Sequence replacements in an antibody Fv directed at a helix-turn-helix domain protein from Aeoliella mucimassa

The surface covered by the binder combined helical segments of the target with connecting loops and the tail at its carboxy-terminal end. Basic side chains lay at one side of this surface, and a largely nonpolar stretch ran through the tail. Helix-turn-helix domains are best known for binding DNA. The binder was an antibody Fv, with a heavy chain (HC) and a light chain (LC). All structures and outcomes described here were computed from models and interface scores; none was measured.

Target sequence: MTVPVSRRLLLSREEAAKQLGIGIRTLDAHIKLGNIAHVPMGRLIKLHPQELQRVADEGLPILCPSR
Starting binder sequence: VH: QVQLKESGPGLVAPSQSLSITCTVSGFSDDDTFDSWIRQPPGKGLEWLGVIYDARNKDYNSAFLSRLSISKDNSKSQVFLKMNSLQTDDTAIYYCVRLETVEFLVWGAGTTVTVSS VL: DVLMTQTPLSLPVSLGDQASISCRSSQSVVNSYGNNYLEWYLQKPGQSPQLLIYKASNRFSGVPDRFSGSGSGTDFTLKINRVEAEDLGLYYCFQPLKRPATFGGGTKLEIK

In silico complex, binder last:
């Protein structure tokens, strides 16, 4: 019995924000600042589940202006 | 232009509670991280905690048992409550807003003196 | 908690001097991607603090290029090339990554 590999390879921004317990704009800010890695797929931004695990393990910084 | 103004009690007796309100004026949206930072007289800064919303708060562990941060976006207000004050809680208390990851604004601070 | 140690505590200068302020953290403030989460703030007399440098080396908007930050891991430096009167005040380093977020004790930049 095998689990389909592609079923959970990537998360949407909305799914990732919900799992991390942060707002979608907060997730986008961290992606913009390089605090959270992403996978660009055309106009979409996706996230690996293992990146969410890294964030859970290491935490996220208090945001600083990106300017 | 966004401005922050802290309003607190000034003088508080030991063992009592502190409540400070940070009122945000000007145009601001709700996508904000709001922090409380204090500065004891003649000393450095001390981070107390941060709030995004009710489910996303974080506190300095030294204050965890006696500190509460909340906010009411409908009133453009951020709140700090600290229980069991002692004389070494005397400080200037600042609220700080990071809005839309672009704008960092500090309040002017409010002085709280804890004295019998 | 991460202890942030600044040296010197007081730095007397003449205007036009180069100034250098050290900040050392008791734990690494770098993540597994190599981001150095270290900020520098200036508090001018009678004012609230203002951000100068973020992620160890990036100047915040409007900060003059005479300010530069460097370092990695646990050892960081703020340099001011040709100190001006408006640069006088208290300088703080701050680490926002490791909870609780902590400030250094401050360095007073003052006239000799």
């Amino acid at each position: 019995m095998t689990v389909p590999v592609s079923r959970r390879l990537l998360l949407s921004r909305e799914e990732a924000a919900k799992q991390l317990g942060i707002g979608i704009r907060t997730l986008d800010a961290h992606i913009k600042l390089g605090n959270i890695a992403h996978v660009p797929m055309g106009r979409l931004i996706k996230l690996h589940p293992q990146e969410l695990q890294r964030v859970a393990d290491e935490g996220l910084p208090i945001l600083c202006p990106s300017r | 232009q966004v401005q922050l103004k802290e309003s607190g009690p000034g003088l508080v007796a030991p063992s009592q509670s502190l409540s400070i309100t940070c009122t945000v004026s000007g145009f601001s949206d709700d996508d904000t991280f709001d922090s409380w930072i204090r500065q004891p007289p003649g000393k450095g800064l001390e981070w107390l905690g941060v709030i995004y919303d009710a489910r996303n708060k974080d506190y300095n562990s030294a204050f965890l048992s006696r500190l509460s941060i909340s906010k009411d976006n409908s009133k453009s207000q951020v709140f700090l409550k600290m229980n069991s004050l002692q004389t070494d809680d005397t400080a200037i208390y600042y609220c700080v807003r990071l809005e839309t990851v672009e704008f960092l604004v500090w309040g002017a601070g409010t002085t709280v003196t804890v004295s019998s | 908690d991460v202890l942030m140690t600044q040296t010197p505590l007081s730095l007397p200068v003449s205007l036009g001097d180069q100034a250098s302020i050290s900040c050392r953290s008791s734990q690494s403030v770098v993540n597994s991607y190599g981001n150095n989460y270290l900020e520098w703030y200036l508090q001018k007399p009678g004012q609230s603090p203002q951000l100068l440098i973020y992620k160890a080396s990036n100047r915040f908007s409007g900060v003059p290029d005479r300010f530069s930050g460097s370092g990695s891991g646990t050892d960081f430096t703020l340099k001011i090339n040709r100190v001006e009167a408006e640069d006088l005040g208290l300088y703080y380093c701050f680490q926002p990554l490791k909870r609780p977020a902590t400030f250094g004790g401050g360095t007073k930049l003052e006239i000799k």

Residues are numbered sequentially along each chain as shown, not by an antibody scheme. In the starting model, HC Asp31 formed a salt bridge with target Arg25, while HC Leu98 and HC Leu104 packed against the target's tail around Pro65. On the other chain, LC Tyr33 reached target Glu51 and Arg54, and LC Pro96 paired backbone to backbone with target Ile62. This design was the first baseline.

Trial 1 combined two replacements, HC Asp31 to Thr in CDR-H1 and LC Phe60 to Asp in CDR-L2. Asp31 had formed the salt bridge with target Arg25, and Phe60 had packed against target Pro65. The predicted outcome for binding was essentially no change, and the baseline was kept. Thr31 made no lasting contact with the target, and Asp60 only grazed target Arg67. HC Leu104 gained packing on target Leu63 while HC Phe33 lost Thr26, an exchange that may have helped to balance the result.

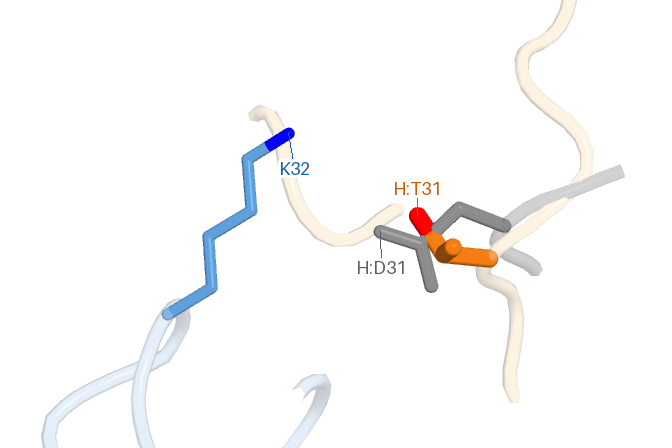
Close-up of HC Asp31 to Thr near target Lys32, with the old side chain in gray, the new one in orange and the target's residues in blue. Only one of the repeated predictions is pictured each time, with dashes for its possible hydrogen bonds; the text goes by what most predictions agree on, which may be fewer bonds.

Trial 2 tested HC Asp31 to Tyr alone, again replacing the acid that bridged to target Arg25. Predicted affinity went up, and the Tyr31 design became the baseline. Tyr31 packed against target Arg25, Ala29 and Lys32, and HC Val96 gained contact with target Leu63. The larger aromatic side chain probably compensated for the lost charge pairing by covering more of the surface.

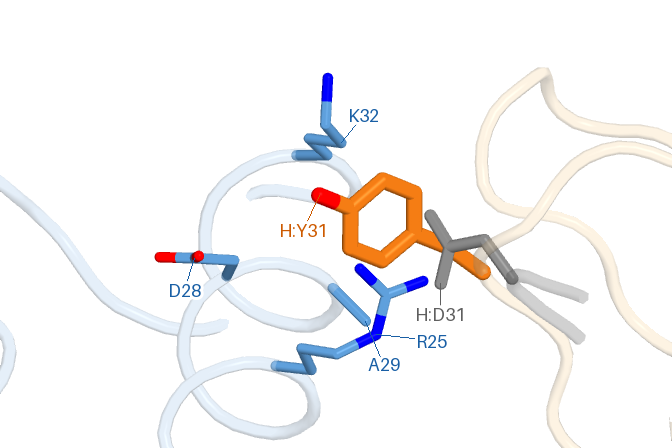
Close-up of HC Asp31 to Tyr with target Arg25, Asp28, Ala29 and Lys32.

Trial 3 made two replacements in CDR-L1, LC Tyr33 to Pro and LC Tyr37 to Asn. Tyr33 had hydrogen-bonded to target Glu51 and packed against Glu51 and Arg54; Tyr37 had packed against target Pro61 and Cys64. The variant's predicted grip on the target was much looser than before, so the baseline stood. The model gave no dependable placement for either new residue, leaving their contacts unknown. Loss of the large aromatic side chain at position 37 may have contributed, but the pair was not separated.

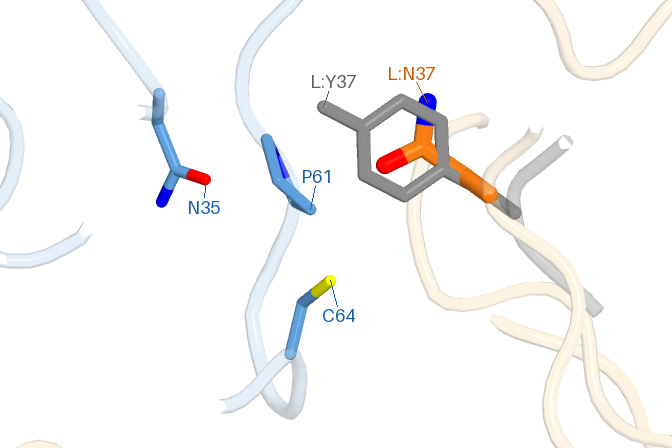
Close-up of LC Tyr37 to Asn with target Asn35, Pro61 and Cys64.

Trial 4 joined HC Asn56 to Ile in CDR-H2 with HC Leu98 to Tyr in CDR-H3. The Asn56 side chain had hydrogen-bonded to the backbone of target Gly23 and to Thr26, also packing against Thr26. Leu98 had sat against target Leu33, Leu63 and Cys64. The predicted effect on binding was strongly unfavorable, and the baseline was retained. Neither new side chain could be placed reliably. Ile cannot replace the side-chain hydrogen bonds of Asn, one possible cause, though the share owed to Tyr98 is unknown.

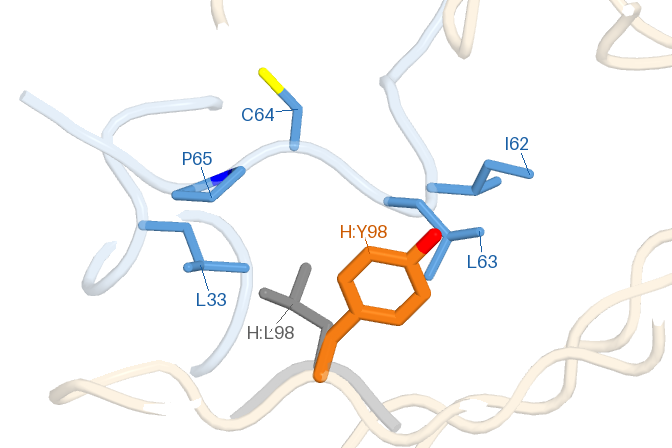
Close-up of HC Leu98 to Tyr, with the variant laid onto the earlier design's pose, near target Leu33, Ile62, Leu63, Cys64 and Pro65.

Trial 5 paired HC Asn56 to Asp with HC Glu102 to Asn in CDR-H3. Asn56 still held target Gly23 and Thr26, while Glu102 hydrogen-bonded to and packed against target Ser66. The variant was predicted to be a stronger binder than the baseline and took its place. Asp56 kept both hydrogen bonds and the packing on Thr26, adding contact with target Ile22. The Asn102 side chain hydrogen-bonded to the backbone of Ser66. These modest shifts do not clearly explain the gain, nor do they assign it to either replacement.

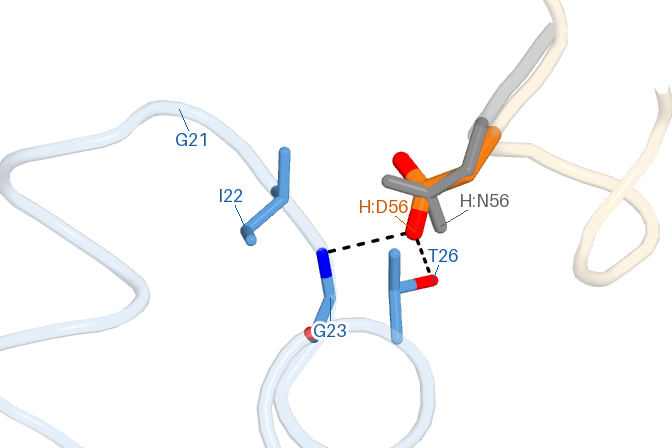
Close-up of HC Asn56 to Asp with target Gly21, Ile22, Gly23 and Thr26.

Trial 6 combined HC Tyr31 to Asp, restoring the starting residue there, with HC Val101 to Asn in CDR-H3. Tyr31 had packed against target Arg25, Asp28, Ala29 and Lys32; Val101 had no lasting contact. Together, the replacements were predicted to yield a tighter binder, which became the baseline. Asp31 now formed a salt bridge with target Lys32, Asn101 lightly met Arg67, and HC Phe33 regained packing on Thr26. A backbone hydrogen bond from HC Asp30 to Arg25 was lost. Opposite charges at Asp31 and Lys32 may have helped, but the contribution of Asn101 was not isolated.

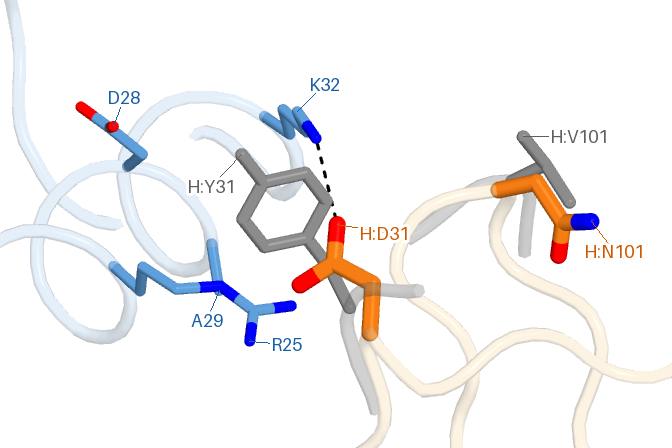
Close-up of HC Tyr31 to Asp and HC Val101 to Asn, with target Arg25, Asp28, Ala29 and Lys32.

Trial 7 introduced HC Asp31 to Ser and HC Tyr52 to Ser, the latter in CDR-H2. Asp31 had bridged to target Lys32. The Tyr52 side chain had hydrogen-bonded to the backbone of Arg25 and packed against Arg25, Thr26 and Ala29. The predicted outcome was about equal binding, and the baseline was kept. Ser31 made only slight contact with Arg25 and Ala29, whereas Ser52 hydrogen-bonded to and packed against Thr26. HC Asp30 and HC Asp53 formed new salt bridges with Lys32 and Arg25, respectively, which may have offset the lost contacts, including those of LC Tyr54 with Arg67.

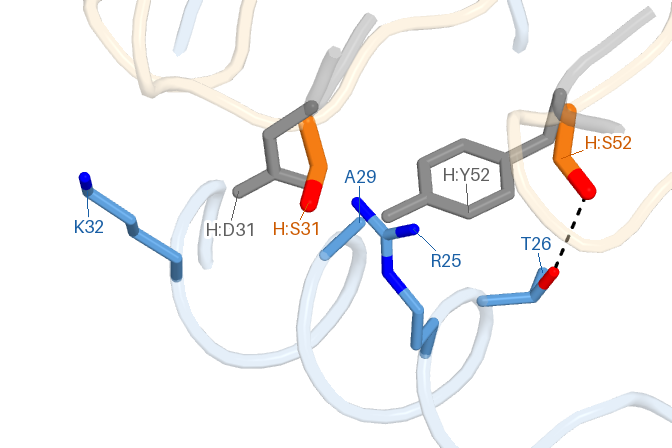
Close-up of HC Tyr52 to Ser and HC Asp31 to Ser, with target Arg25, Thr26, Ala29 and Lys32.

Trial 8 combined HC Leu98 to Asp with LC Tyr37 to Ala. Leu98 had packed against target Leu33, Leu63 and Cys64, and Tyr37 against target Pro61 and Cys64. Predicted affinity fell sharply, leaving the baseline in place. No trustworthy position emerged for either new residue. A charged side chain among mostly nonpolar neighbors is a likely burden at position 98, although the loss of Tyr37 could also have mattered.

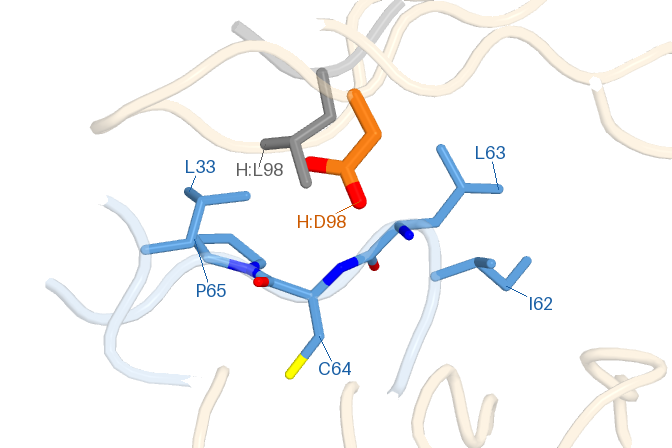
Close-up of HC Leu98 to Asp, with the variant laid onto the earlier design's pose, near target Leu33, Ile62, Leu63, Cys64 and Pro65.

Trial 9 paired HC Asp53 to Trp in CDR-H2 with HC Thr100 to Lys in CDR-H3. Asp53 had made only light contact with target Thr26, while Thr100 had packed against target Ala29, Lys32 and Leu33. The variant's predicted hold on the target was far looser, and the baseline remained. Trp53 packed against Arg25, and Lys100 kept Ala29 and Lys32 but not Leu33. HC Asp30 gained a salt bridge with Arg25, but HC Asp31 lost Lys32, HC Phe33 lost Thr26 and HC Tyr52 lost its hydrogen bond to the Arg25 backbone. Repulsion between Lys100 and target Lys32 may have contributed; the effect of Trp53 was not separated.

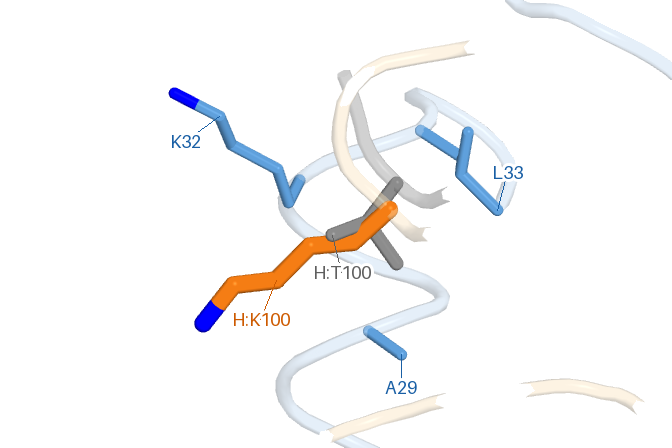
Close-up of HC Thr100 to Lys with target Ala29, Lys32 and Leu33.

Trial 10 tested LC Tyr33 to Val alone. Tyr33 had hydrogen-bonded to target Glu51 and packed against Glu51 and Arg54. The predicted effect on binding was neutral, and the baseline was unchanged. Val33 retained only a light touch on Arg54. The contacts do not show why so large a local loss was tolerated.

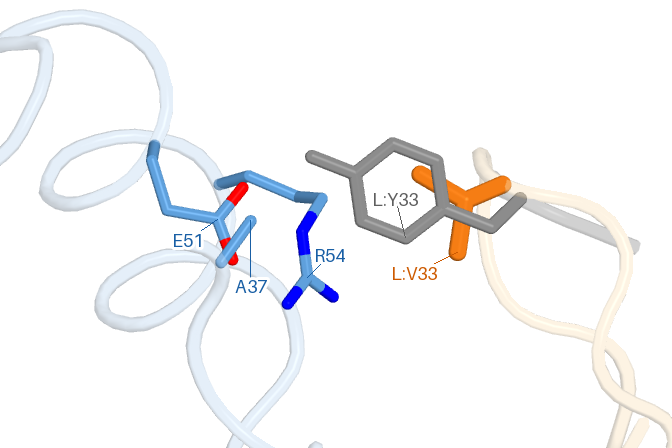
Close-up of LC Tyr33 to Val with target Ala37, Glu51 and Arg54.

Trial 11 tested HC Thr100 to Ile alone, at the position packed against target Ala29, Lys32 and Leu33. The variant was predicted to be a weaker binder than the baseline, which was kept. Ile100 touched the same three residues, and HC Asp31 gained a salt bridge with Arg25, but HC Leu98 lost its contact with Leu33. The bulkier side chain may have disturbed the neighboring packing.

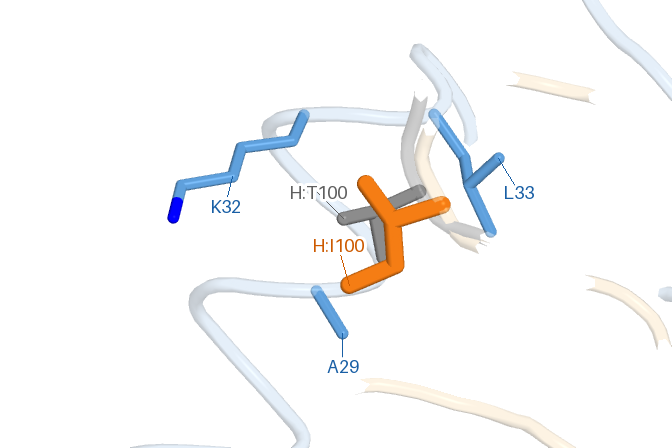
Close-up of HC Thr100 to Ile with target Ala29, Lys32 and Leu33.

Trial 12 joined HC Ser35 to Thr in CDR-H1 with HC Thr100 to Asn. Ser35 had packed against target Leu63, and Thr100 against Ala29, Lys32 and Leu33. The combination was predicted to yield a looser binder, and the baseline stood. Thr35 kept its contact with Leu63, but Asn100 retained only Lys32. The lost packing at position 100 is a plausible cause, though Thr35 cannot be excluded.

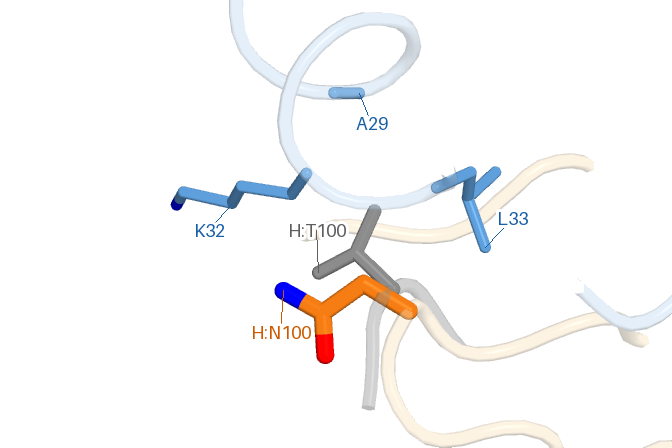
Close-up of HC Thr100 to Asn with target Ala29, Lys32 and Leu33.

Trial 13 combined HC Asn102 to Tyr with LC Tyr37 to Arg. Asn102 had packed against target Pro65 and Arg67 and hydrogen-bonded to both the side chain and backbone of Ser66; Tyr37 had packed against Pro61 and Cys64. The predicted outcome was a large decline, and the baseline was kept. Neither replacement settled into a reliable modelled position. Tyr102 is bulkier than Asn and may have fitted poorly, but Arg37 could equally have been responsible.

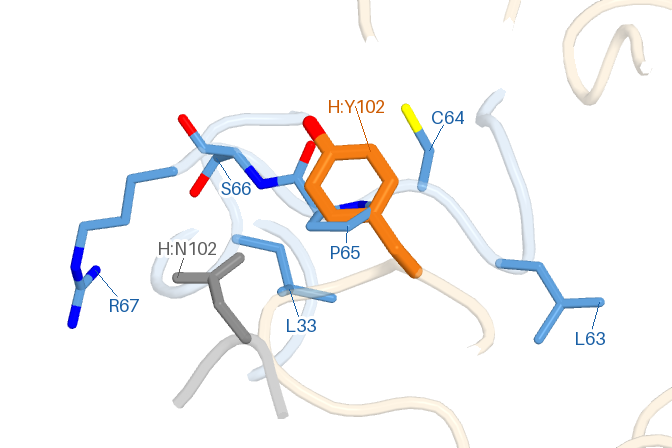
Close-up of HC Asn102 to Tyr, with the variant laid onto the earlier design's pose, near target Leu33, Leu63, Cys64, Pro65, Ser66 and Arg67.

Trial 14 paired HC Asp56 to Thr with LC Pro96 to Glu in CDR-L3. Asp56 had contacted target Ile22, Gly23 and Thr26, while Pro96 shared a backbone-to-backbone hydrogen bond with Ile62 and packed against Cys64. Predicted affinity dropped steeply, and the baseline was retained. Thr56 kept Thr26 but lost Ile22 and the Gly23 backbone. Glu96 packed against Pro61, Leu63 and Cys64, and its side chain hydrogen-bonded to the backbone of Ile62, Leu63 and Cys64. HC Leu104 and LC Leu97 lost packing on the target. Placing a charge in this mostly nonpolar region may have been costly despite the added contacts, but the two replacements were not tested apart.

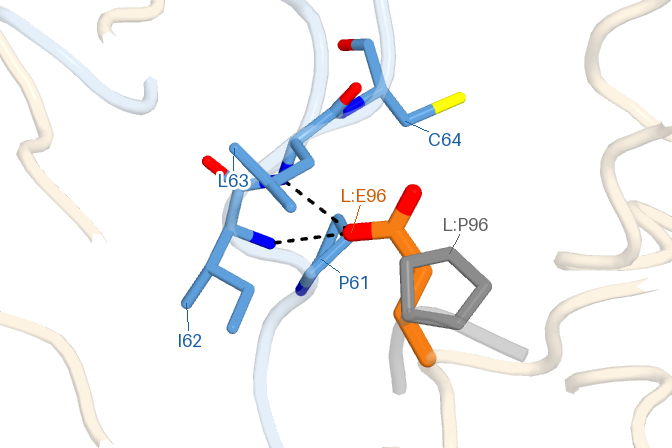
Close-up of LC Pro96 to Glu with target Pro61, Ile62, Leu63 and Cys64.

Trial 15 tested HC Thr100 to Ser alone, against the same patch of Ala29, Lys32 and Leu33. The variant's predicted grip was neither clearly tighter nor looser, so the baseline was kept. Ser100 still packed against Ala29 and Lys32 but not Leu33. Ser is small and polar like Thr, which may explain the similar result.

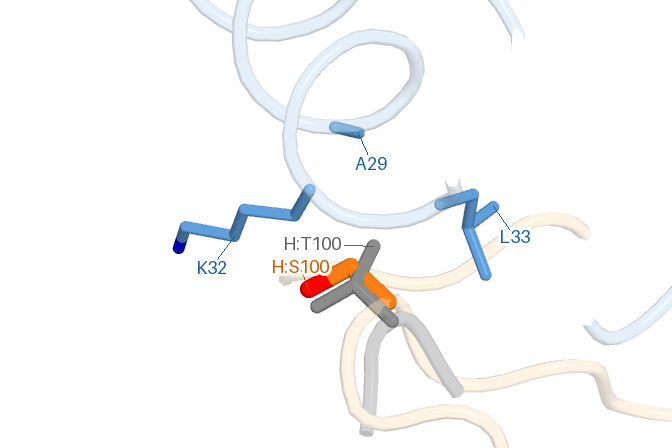
Close-up of HC Thr100 to Ser with target Ala29, Lys32 and Leu33.

The best design overall was therefore the one formed in trial 6. It differed from the start by HC Asn56 to Asp, Val101 to Asn and Glu102 to Asn, with HC position 31 back to Asp, and was predicted to bind far better than the starting design.

Final binder sequence: VH: QVQLKESGPGLVAPSQSLSITCTVSGFSDDDTFDSWIRQPPGKGLEWLGVIYDARDKDYNSAFLSRLSISKDNSKSQVFLKMNSLQTDDTAIYYCVRLETNNFLVWGAGTTVTVSS VL: DVLMTQTPLSLPVSLGDQASISCRSSQSVVNSYGNNYLEWYLQKPGQSPQLLIYKASNRFSGVPDRFSGSGSGTDFTLKINRVEAEDLGLYYCFQPLKRPATFGGGTKLEIK

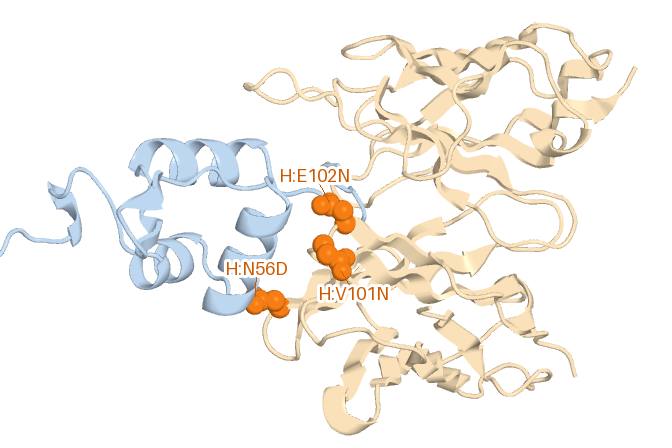
The whole final complex, with the target in pale blue, the binder in pale orange and the side chains that differ from the start as orange spheres.

Taken together, the predictions favor a binder that keeps a nonpolar side chain at HC 98, against target Leu33, Leu63 and Cys64; Tyr and Asp there both appeared in strongly losing pairs. HC 100 favored a small side chain, since Ser matched Thr while Ile alone was worse. Asn and Lys also fared badly there, though in pairs. Asp at HC 56, holding target Gly23 and Thr26, and Asn at HC 102, beside Ser66, arrived in the same improving pair, so their separate values remain open.

LC Tyr37 appears worth keeping as an aromatic contact for target Pro61 and Cys64, with the caution that Asn, Ala and Arg were each tested beside another replacement. LC Pro96 also seems best left alone, on the evidence of one pair. Other positions were more forgiving: LC Tyr33 tolerated Val, and HC 31 accepted several side chains. There, Tyr alone improved on Asp, yet the later return to Asp came with a further gain alongside Asn101. Near target Arg25 and Lys32, acidic or aromatic side chains are reasonable choices, while added positive charge is a risk. Against the nonpolar tail, the main things to avoid are buried charge and lost packing.